Side-chain replacements in a nanobody against a Theileria prefoldin subunit

The target was a prefoldin subunit from Theileria, possibly just one domain of it.

Target sequence: MTSVDAMKATMKRLEKERVTLLGQMEDVSQDSSEHRLVLKNLSKLPSDRKCYRIIGGVAVERTVEEVMPSLASHADMLDQLREKLKGHLDTLNTEINKLGESLQNTIKQQQSSN

Starting nanobody, numbered sequentially along the chain: QVQLQESGGGLVQAGGSLKLSCTASGLTFIPVAMGWFRQIARKKREFVASITANGDETNYLDSVKGRFIISRDDAKNTLYLQMNSLKPEDTAVYYCAAQLRLRDFYDPESYDYWGQGTQVTVSS

In silico complex, binder last:
């Protein structure tokens, strides 16, 4: 395996990691937005209004006042996770860019040396 | 390739303690939550404990609350379960699991990745 082949294999791995990371970021963002929409709608209802949650695969009856603190905590946690994932993505993009430059320079040197 | 690997299991006398570890390798994601489950023979996996990615929410099976402590070390990508005051009924294979989307923490089907398990045996 040449050094060019090794760099290409590493690039392919890093690009797959980027796709996975972007997918998780989109999922987390969607979940956070859904939580906040539900919170907005629940805030307009009486606190004793009945609603249902799924716990262990079973629908469990709760009230608005029982579910709202949990939903808010989860939305906040999802927003914090999104920021962590963004930091990881920035690091990964930097690695991909650096490897891309090294690959391009190595190819040019092999072509120029001849 | 993402792998979860448990360690720290073994044989211990009743009243004793063990600390389980779960190390993630080949990490390409950050789980929104992680948990411990246990299984006796051919029974369904039983929820033991869970912790969210930011550490702010922990949940416990009622029978282990006060005896078991779930924690995480983000720098080491490691999940822990400190098990104190162990009882013979705690004997099981303990599994580490990771959840990529926020779902029911108590349902094993809500977890996307699993370790291979570590045996904990508590003798009387």
């Amino acid at each position: 395996m040449t050094s060019v082949d090794a760099m290409k294999a590493t690039m392919k791995r890093l690009e797959k990691e980027r796709v996975t990371l972007l997918g998780q970021m989109e999922d987390v963002s969607q979940d956070s937005s859904e939580h906040r929409l539900v919170l907005k709608n629940l805030s307009k209802l009486p606190s004793d209004r009945k609603c249902y949650r799924i716990i262990g695969g079973v629908a469990v009856e709760r009230t608005v006042e029982e579910v709202m603190p949990s939903l808010a905590s989860h939305a906040d946690m999802l927003d914090q996770l999104r920021e962590k994932l963004k930091g990881h993505l920035d690091t990964l993009n930097t690695e991909i860019n650096k490897l891309g430059e090294s690959l391009q320079n190595t190819i040019k040197q092999q072509q120029s040396s001849n | 390739q993402v792998q979860l690997q448990e360690s720290g299991g073994g044989l211990v006398q009743a009243g004793g303690s063990l600390k389980l570890s779960c190390t993630a390798s080949g990490l390409t994601f950050i789980p929104v939550a992680m948990g411990w489950f246990r299984q006796i023979a051919r029974k369904k996996r039983e929820f033991v404990a869970s912790i969210t990615a930011n550490g702010d929410e922990t949940n416990y099976l009622d029978s282990v609350k006060g005896r078991f402590i779930i924690s995480r070390d983000d720098a080491k990508n490691t999940l822990y379960l400190q098990m104190n005051s162990l009882k013979p009924e705690d004997t099981a294979v303990y599994y580490c699991a990771a959840q990529l989307r926020l779902r029911d923490f108590y349902d094993p089907e809500s977890y996307d990745y699993w370790g291979q398990g570590t045996q904990v045996t508590v003798s009387s």

All structures and effects on binding described here came from computation, not from experiment.

The first variant carried L102F in the nanobody's CDR3, where Leu102 lay against the target's His74, Met77 and Leu78. The replacement was predicted to destabilize the complex, and the starting design remained the reference. Phenylalanine kept those contacts, reached His35 and made a backbone hydrogen bond to Asp31. However, the neighboring binder residue Arg101 lost its salt bridge to Asp31, which may have outweighed the gains.

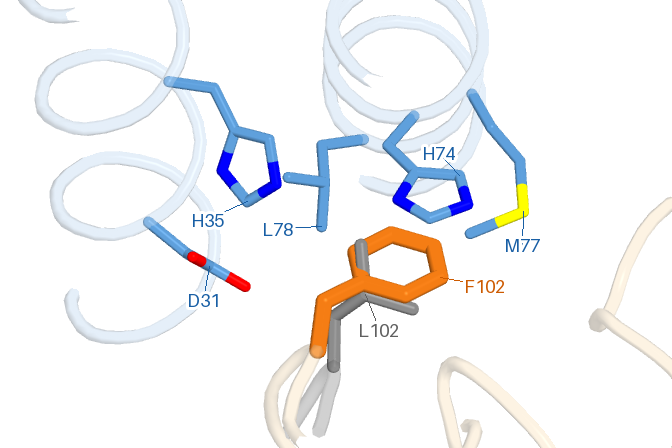
L102F with target Asp31, His35, His74, Met77 and Leu78, showing the old side chain in gray, the new one in orange and the target's residues in blue. The close-ups each come from a single predicted structure, whose polar contacts are dashed; some don't hold up in repeat predictions, and the text doesn't count them.

In CDR1, I30Q replaced an isoleucine that packed against target Leu81, Lys84, Leu85 and His88 and hydrogen-bonded to Gln24 through its backbone. This was expected to hurt badly. No reliable binding arrangement emerged, probably because a polar amide suited that largely hydrophobic patch poorly.

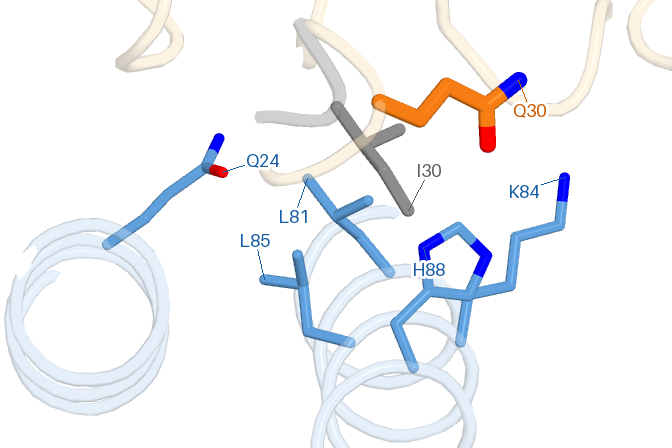
I30Q overlaid on the reference pose, with target Gln24, Leu81, Lys84, Leu85 and His88.

A53Y altered a CDR2 alanine that only grazed target Met77. The variant was predicted to stabilize the complex and became the reference. Tyrosine packed against Met77, Gln80, Leu81 and Lys84, while the binder's Val32 also gained contact with Met77. The ring apparently covered helical surface that a methyl group could not reach.

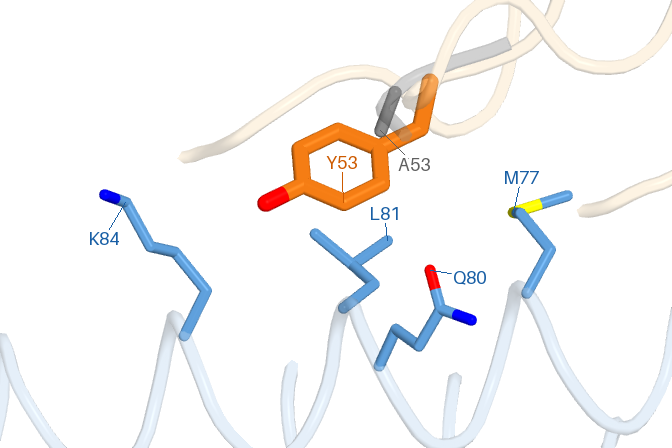
A53Y beside target Met77, Gln80, Leu81 and Lys84.

Tyr106 of CDR3 rested on target Ile55, and Y106E exchanged it for a charged residue. Predicted stability was essentially unchanged, so tyrosine stayed. Glutamate merely brushed Ile55 and Gly56, suggesting that the ring's packing had contributed little.

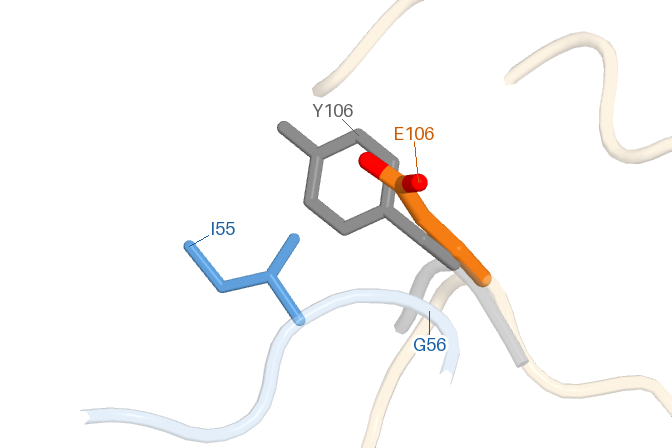
Y106E near target Ile55 and Gly56.

D56V changed a CDR2 aspartate that had no consistent contact with the target. It was expected to help, and valine joined Tyr53 in the new reference. Val56 packed against target Ser73 and Met77, plausibly because a small nonpolar group sat more comfortably by methionine than a carboxylate did. Elsewhere in the binder, Leu100 gained a backbone hydrogen bond to Gln24 and Arg101 a salt bridge to Asp27, while Thr52 lost contact with Met77 and Leu102 with His74. The benefit may therefore have been partly indirect.

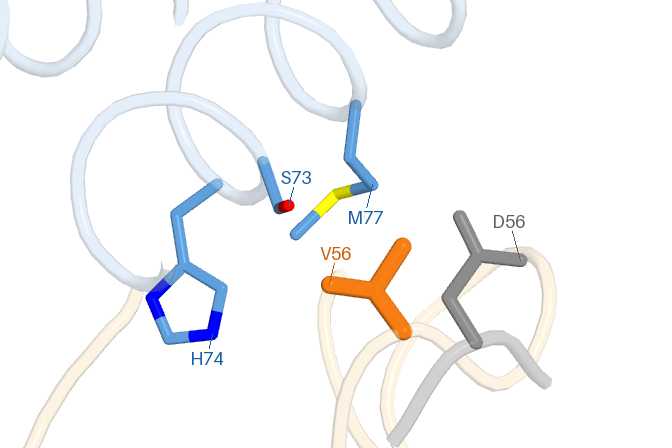
D56V with target Ser73, His74 and Met77.

Next came F29N in CDR1, where the reference's phenylalanine leaned on target Thr20. A large destabilization was predicted, and the variant was dropped. It could not be placed confidently on the target, leaving open whether the trouble lay in losing the ring or in introducing asparagine.

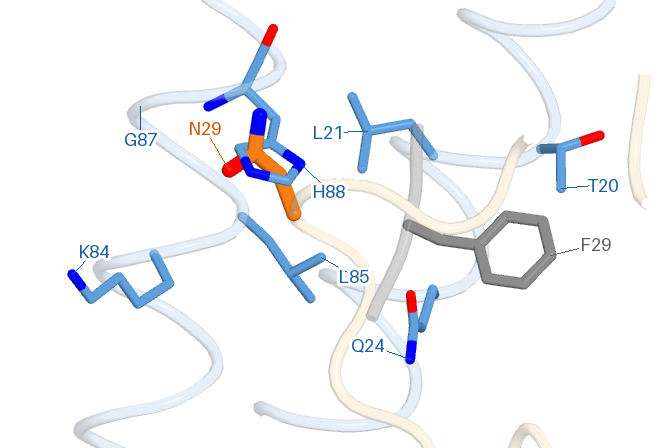
F29N overlaid on the reference pose, near target Thr20, Leu21, Gln24, Leu85 and His88.

R101P removed the CDR3 arginine that formed salt bridges with target Asp27 and Asp31. The replacement was expected to hurt severely. Proline made no lasting contact, and its binder neighbors suffered too: Leu100 lost its hydrogen bond to Gln24, and Leu102 its packing on Leu78. Both the missing positive charge and proline's constraint on the backbone probably contributed.

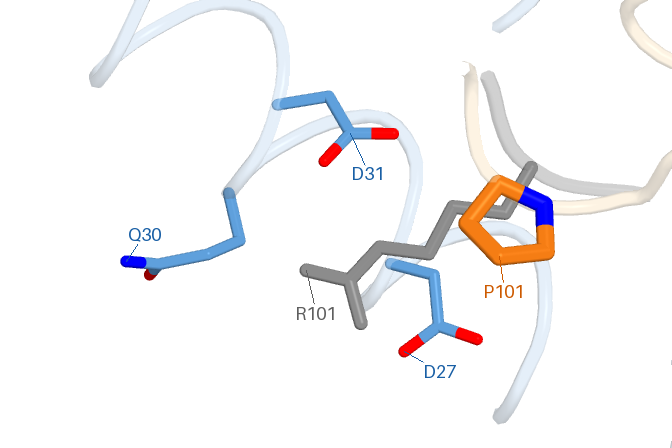
R101P facing target Asp27, Gln30 and Asp31.

Pro31 of CDR1 made only glancing contact with target Gln24 before P31G replaced it. The change was predicted to destabilize the complex greatly, and no dependable pose was found. So slight a contact could hardly explain this. Proline may instead have held the loop in a shape that presented the adjacent Ile30 to the target.

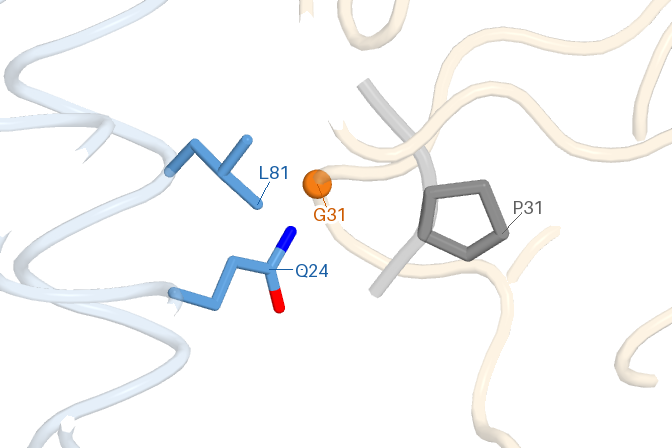
P31G overlaid on the reference pose, with target Gln24 and Leu81.

Y106V returned to the CDR3 tyrosine, which in this reference lay against target Ile55 and Gly56. The variant was expected neither to help nor to hurt, and was not kept. Valine scarcely reached Gly56, while the binder's Leu102 regained His74. As with glutamate, the ring appeared dispensable.

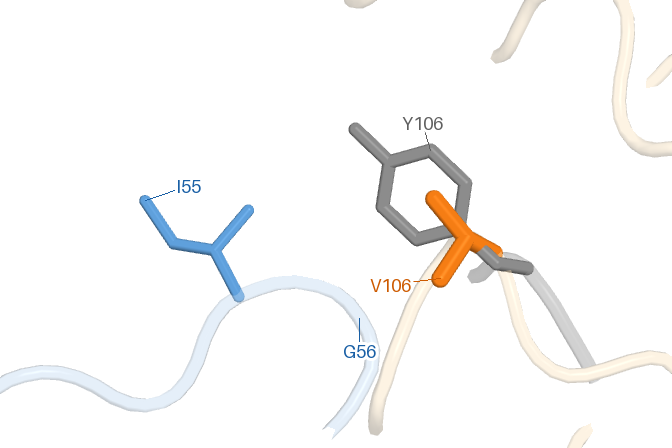
Y106V near target Ile55 and Gly56.

Y106T put a small polar residue in place of the same tyrosine on target Ile55 and Gly56. Again the prediction hardly moved, and the reference stood. Threonine just skimmed Gly56, binder Glu57 gained packing on His74, and Leu102 left Met77. With charged, nonpolar and polar replacements all tolerated, this position looked peripheral.

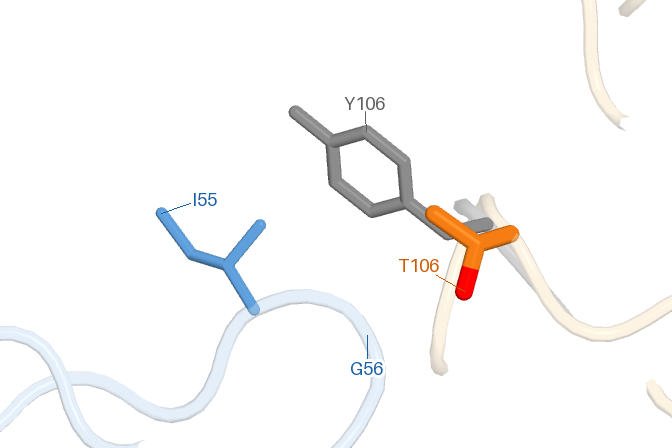
Y106T alongside target Ile55 and Gly56.

V32I added one carbon to a CDR1 valine that touched target Leu81. It was predicted to destabilize the complex, so valine remained. Isoleucine contacted Met77, Leu78 and Leu81, and binder Thr52 and Leu102 picked up Met77 and His74, respectively. Yet CDR3 lost the Leu100 hydrogen bond to Gln24, the Arg101 salt bridge to Asp27 and the Leu102 contact with Leu78. The extra bulk may have nudged that loop aside.

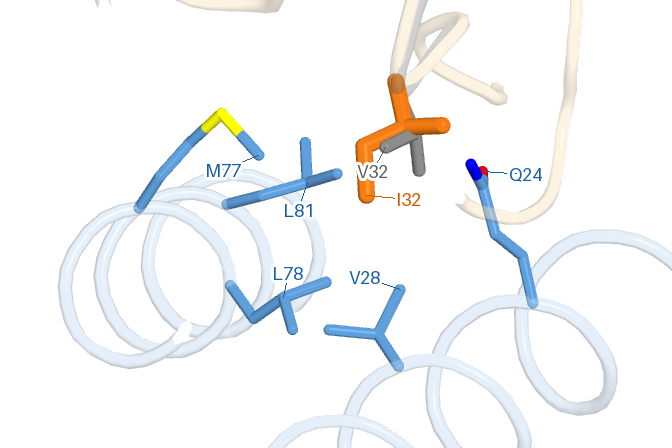
V32I among target Gln24, Val28, Met77, Leu78 and Leu81.

L102W enlarged the CDR3 leucine, now packed against target Met77 and Leu78. No appreciable change in stability was predicted, and leucine was retained. Tryptophan added Asp31, His35 and His74 to those contacts, with a backbone hydrogen bond to Asp31, and binder Val32 reached Leu78. Unlike phenylalanine in the starting design, it left Arg101's pairing with Asp31 intact, perhaps explaining why this larger ring was tolerated.

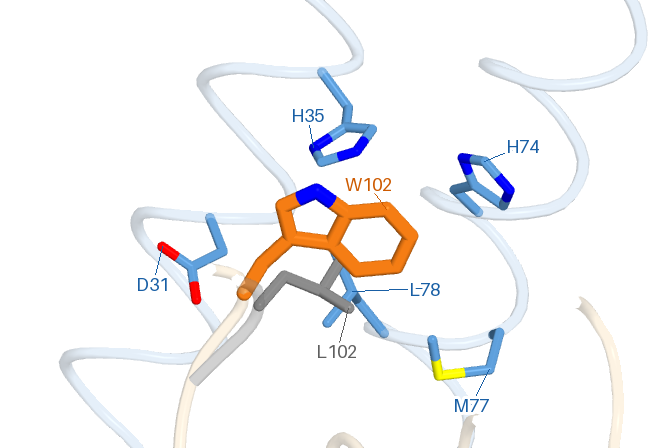
L102W with target Asp31, His35, His74, Met77 and Leu78.

Y53W swapped aromatic rings in CDR2, where tyrosine covered target Met77, Gln80 and Leu81. The expected effect was neutral, leaving the reference as it was. Tryptophan kept that footprint, added Lys84 and hydrogen-bonded to the Met77 backbone. Binder Leu102 and Asp104 also gained contacts, but Val56 lost Ser73 and Met77, and Leu100 its hydrogen bond to Gln24. Gains and losses seemingly canceled.

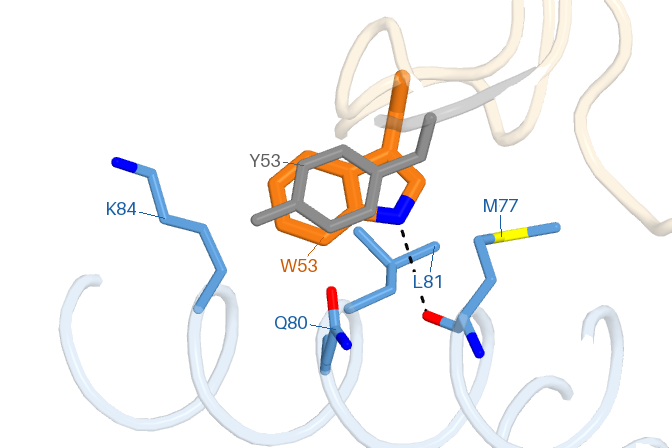
Y53W against target Met77, Gln80, Leu81 and Lys84.

In CDR3, L100I changed a leucine that both packed against target Gln24 and hydrogen-bonded to it through the backbone. The complex was predicted to be about as stable as before, and the variant was set aside. Isoleucine preserved only the packing. Binder Arg101 lost its bridge to Asp27, and Leu102 traded Leu78 for His74. Similar losses had accompanied V32I, so they were unlikely to be the whole explanation for that variant's outcome.

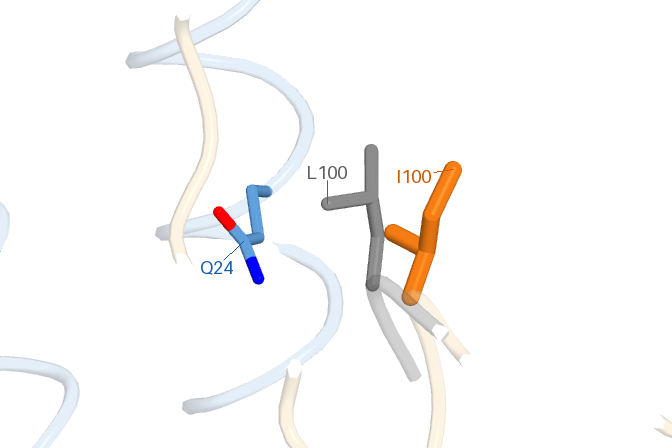
L100I next to target Gln24.

P31R placed a long, charged side chain where the CDR1 proline lightly touched target Gln24. It was expected to do great harm, and yielded no trustworthy pose. That residues as different as glycine and arginine fared alike suggested that the loop depended on proline's restricted backbone.

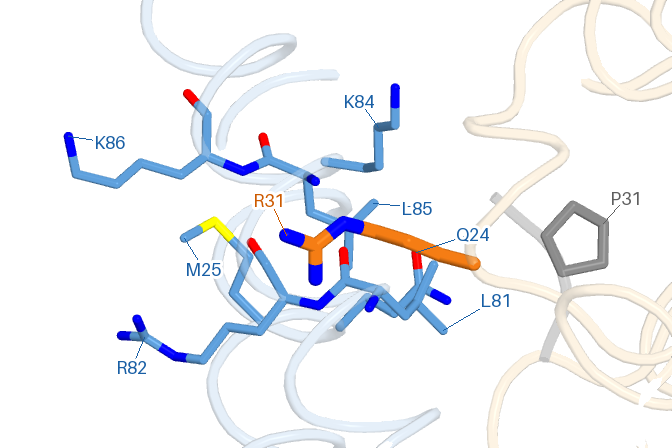
P31R overlaid on the reference pose, near target Gln24, Leu81, Lys84 and Leu85.

F29G removed the CDR1 side chain resting on target Thr20. This was predicted to stabilize the complex, and the variant became the reference. Glycine made only faint contact with Leu21, Gln24 and Leu85, but binder Thr28 took over the packing on Thr20. Thr52 regained Met77, and Leu102 shifted from Met77 to His74. The earlier result with asparagine thus could not be blamed simply on losing the ring. Glycine may have allowed a close approach or backbone shape that neither larger residue offered.

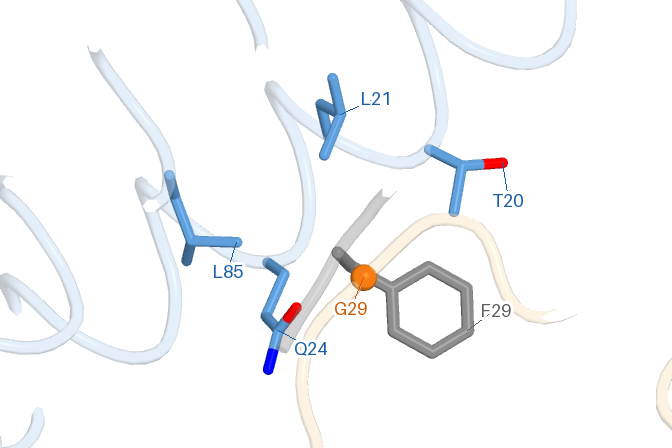
F29G with target Thr20, Leu21, Gln24 and Leu85.

Y53N introduced a short amide in place of the CDR2 tyrosine lying across target Met77, Gln80 and Leu81. The variant was predicted to be strongly destabilizing and was discarded, with no credible pose to inspect. Since the original alanine had supported a pose, smaller size alone was an unlikely cause. A polar group may have been costly beside methionine and leucine.

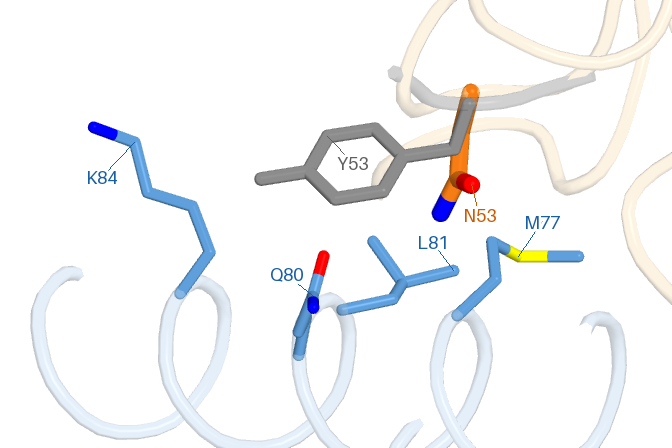
Y53N overlaid on the reference pose, with target Met77, Gln80, Leu81 and Lys84.

The best design overall combined A53Y, D56V and F29G. It was predicted to form a far more stable complex than the starting nanobody, with a confidently modeled interface.

Final sequence: QVQLQESGGGLVQAGGSLKLSCTASGLTGIPVAMGWFRQIARKKREFVASITYNGVETNYLDSVKGRFIISRDDAKNTLYLQMNSLKPEDTAVYYCAAQLRLRDFYDPESYDYWGQGTQVTVSS

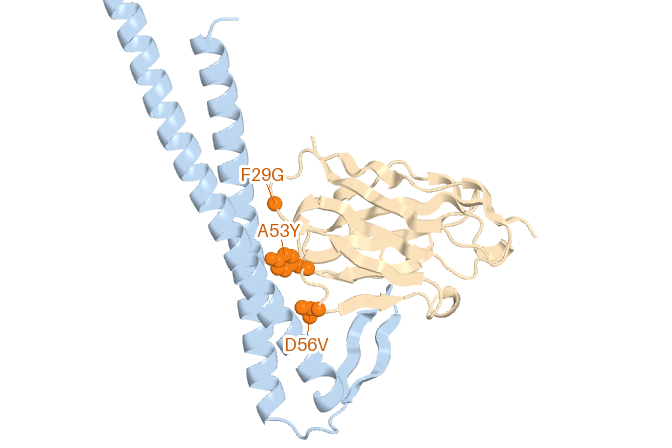
The final complex, with the target in pale blue, the binder in pale orange and orange spheres marking the positions changed from the start.

Taken together, the predictions favored nonpolar coverage of the target's helical stretch around Met77, Leu81 and Leu85. In the binder, that meant isoleucine at position 30, valine at 32 and 56, and an aromatic ring at 53, either tyrosine or tryptophan. They also favored Arg101 opposite target Asp27 and Asp31, and a CDR1 with glycine at 29 and proline at 31, probably for loop shape. Position 102 accepted leucine or tryptophan, position 100 leucine or isoleucine, and position 106 every residue tried. The changes they disfavored were polar amides at 29, 30 or 53, replacing Pro31, proline at 101, isoleucine at 32 and phenylalanine at 102. Those last two showed that touching more of the target did not by itself improve predicted binding.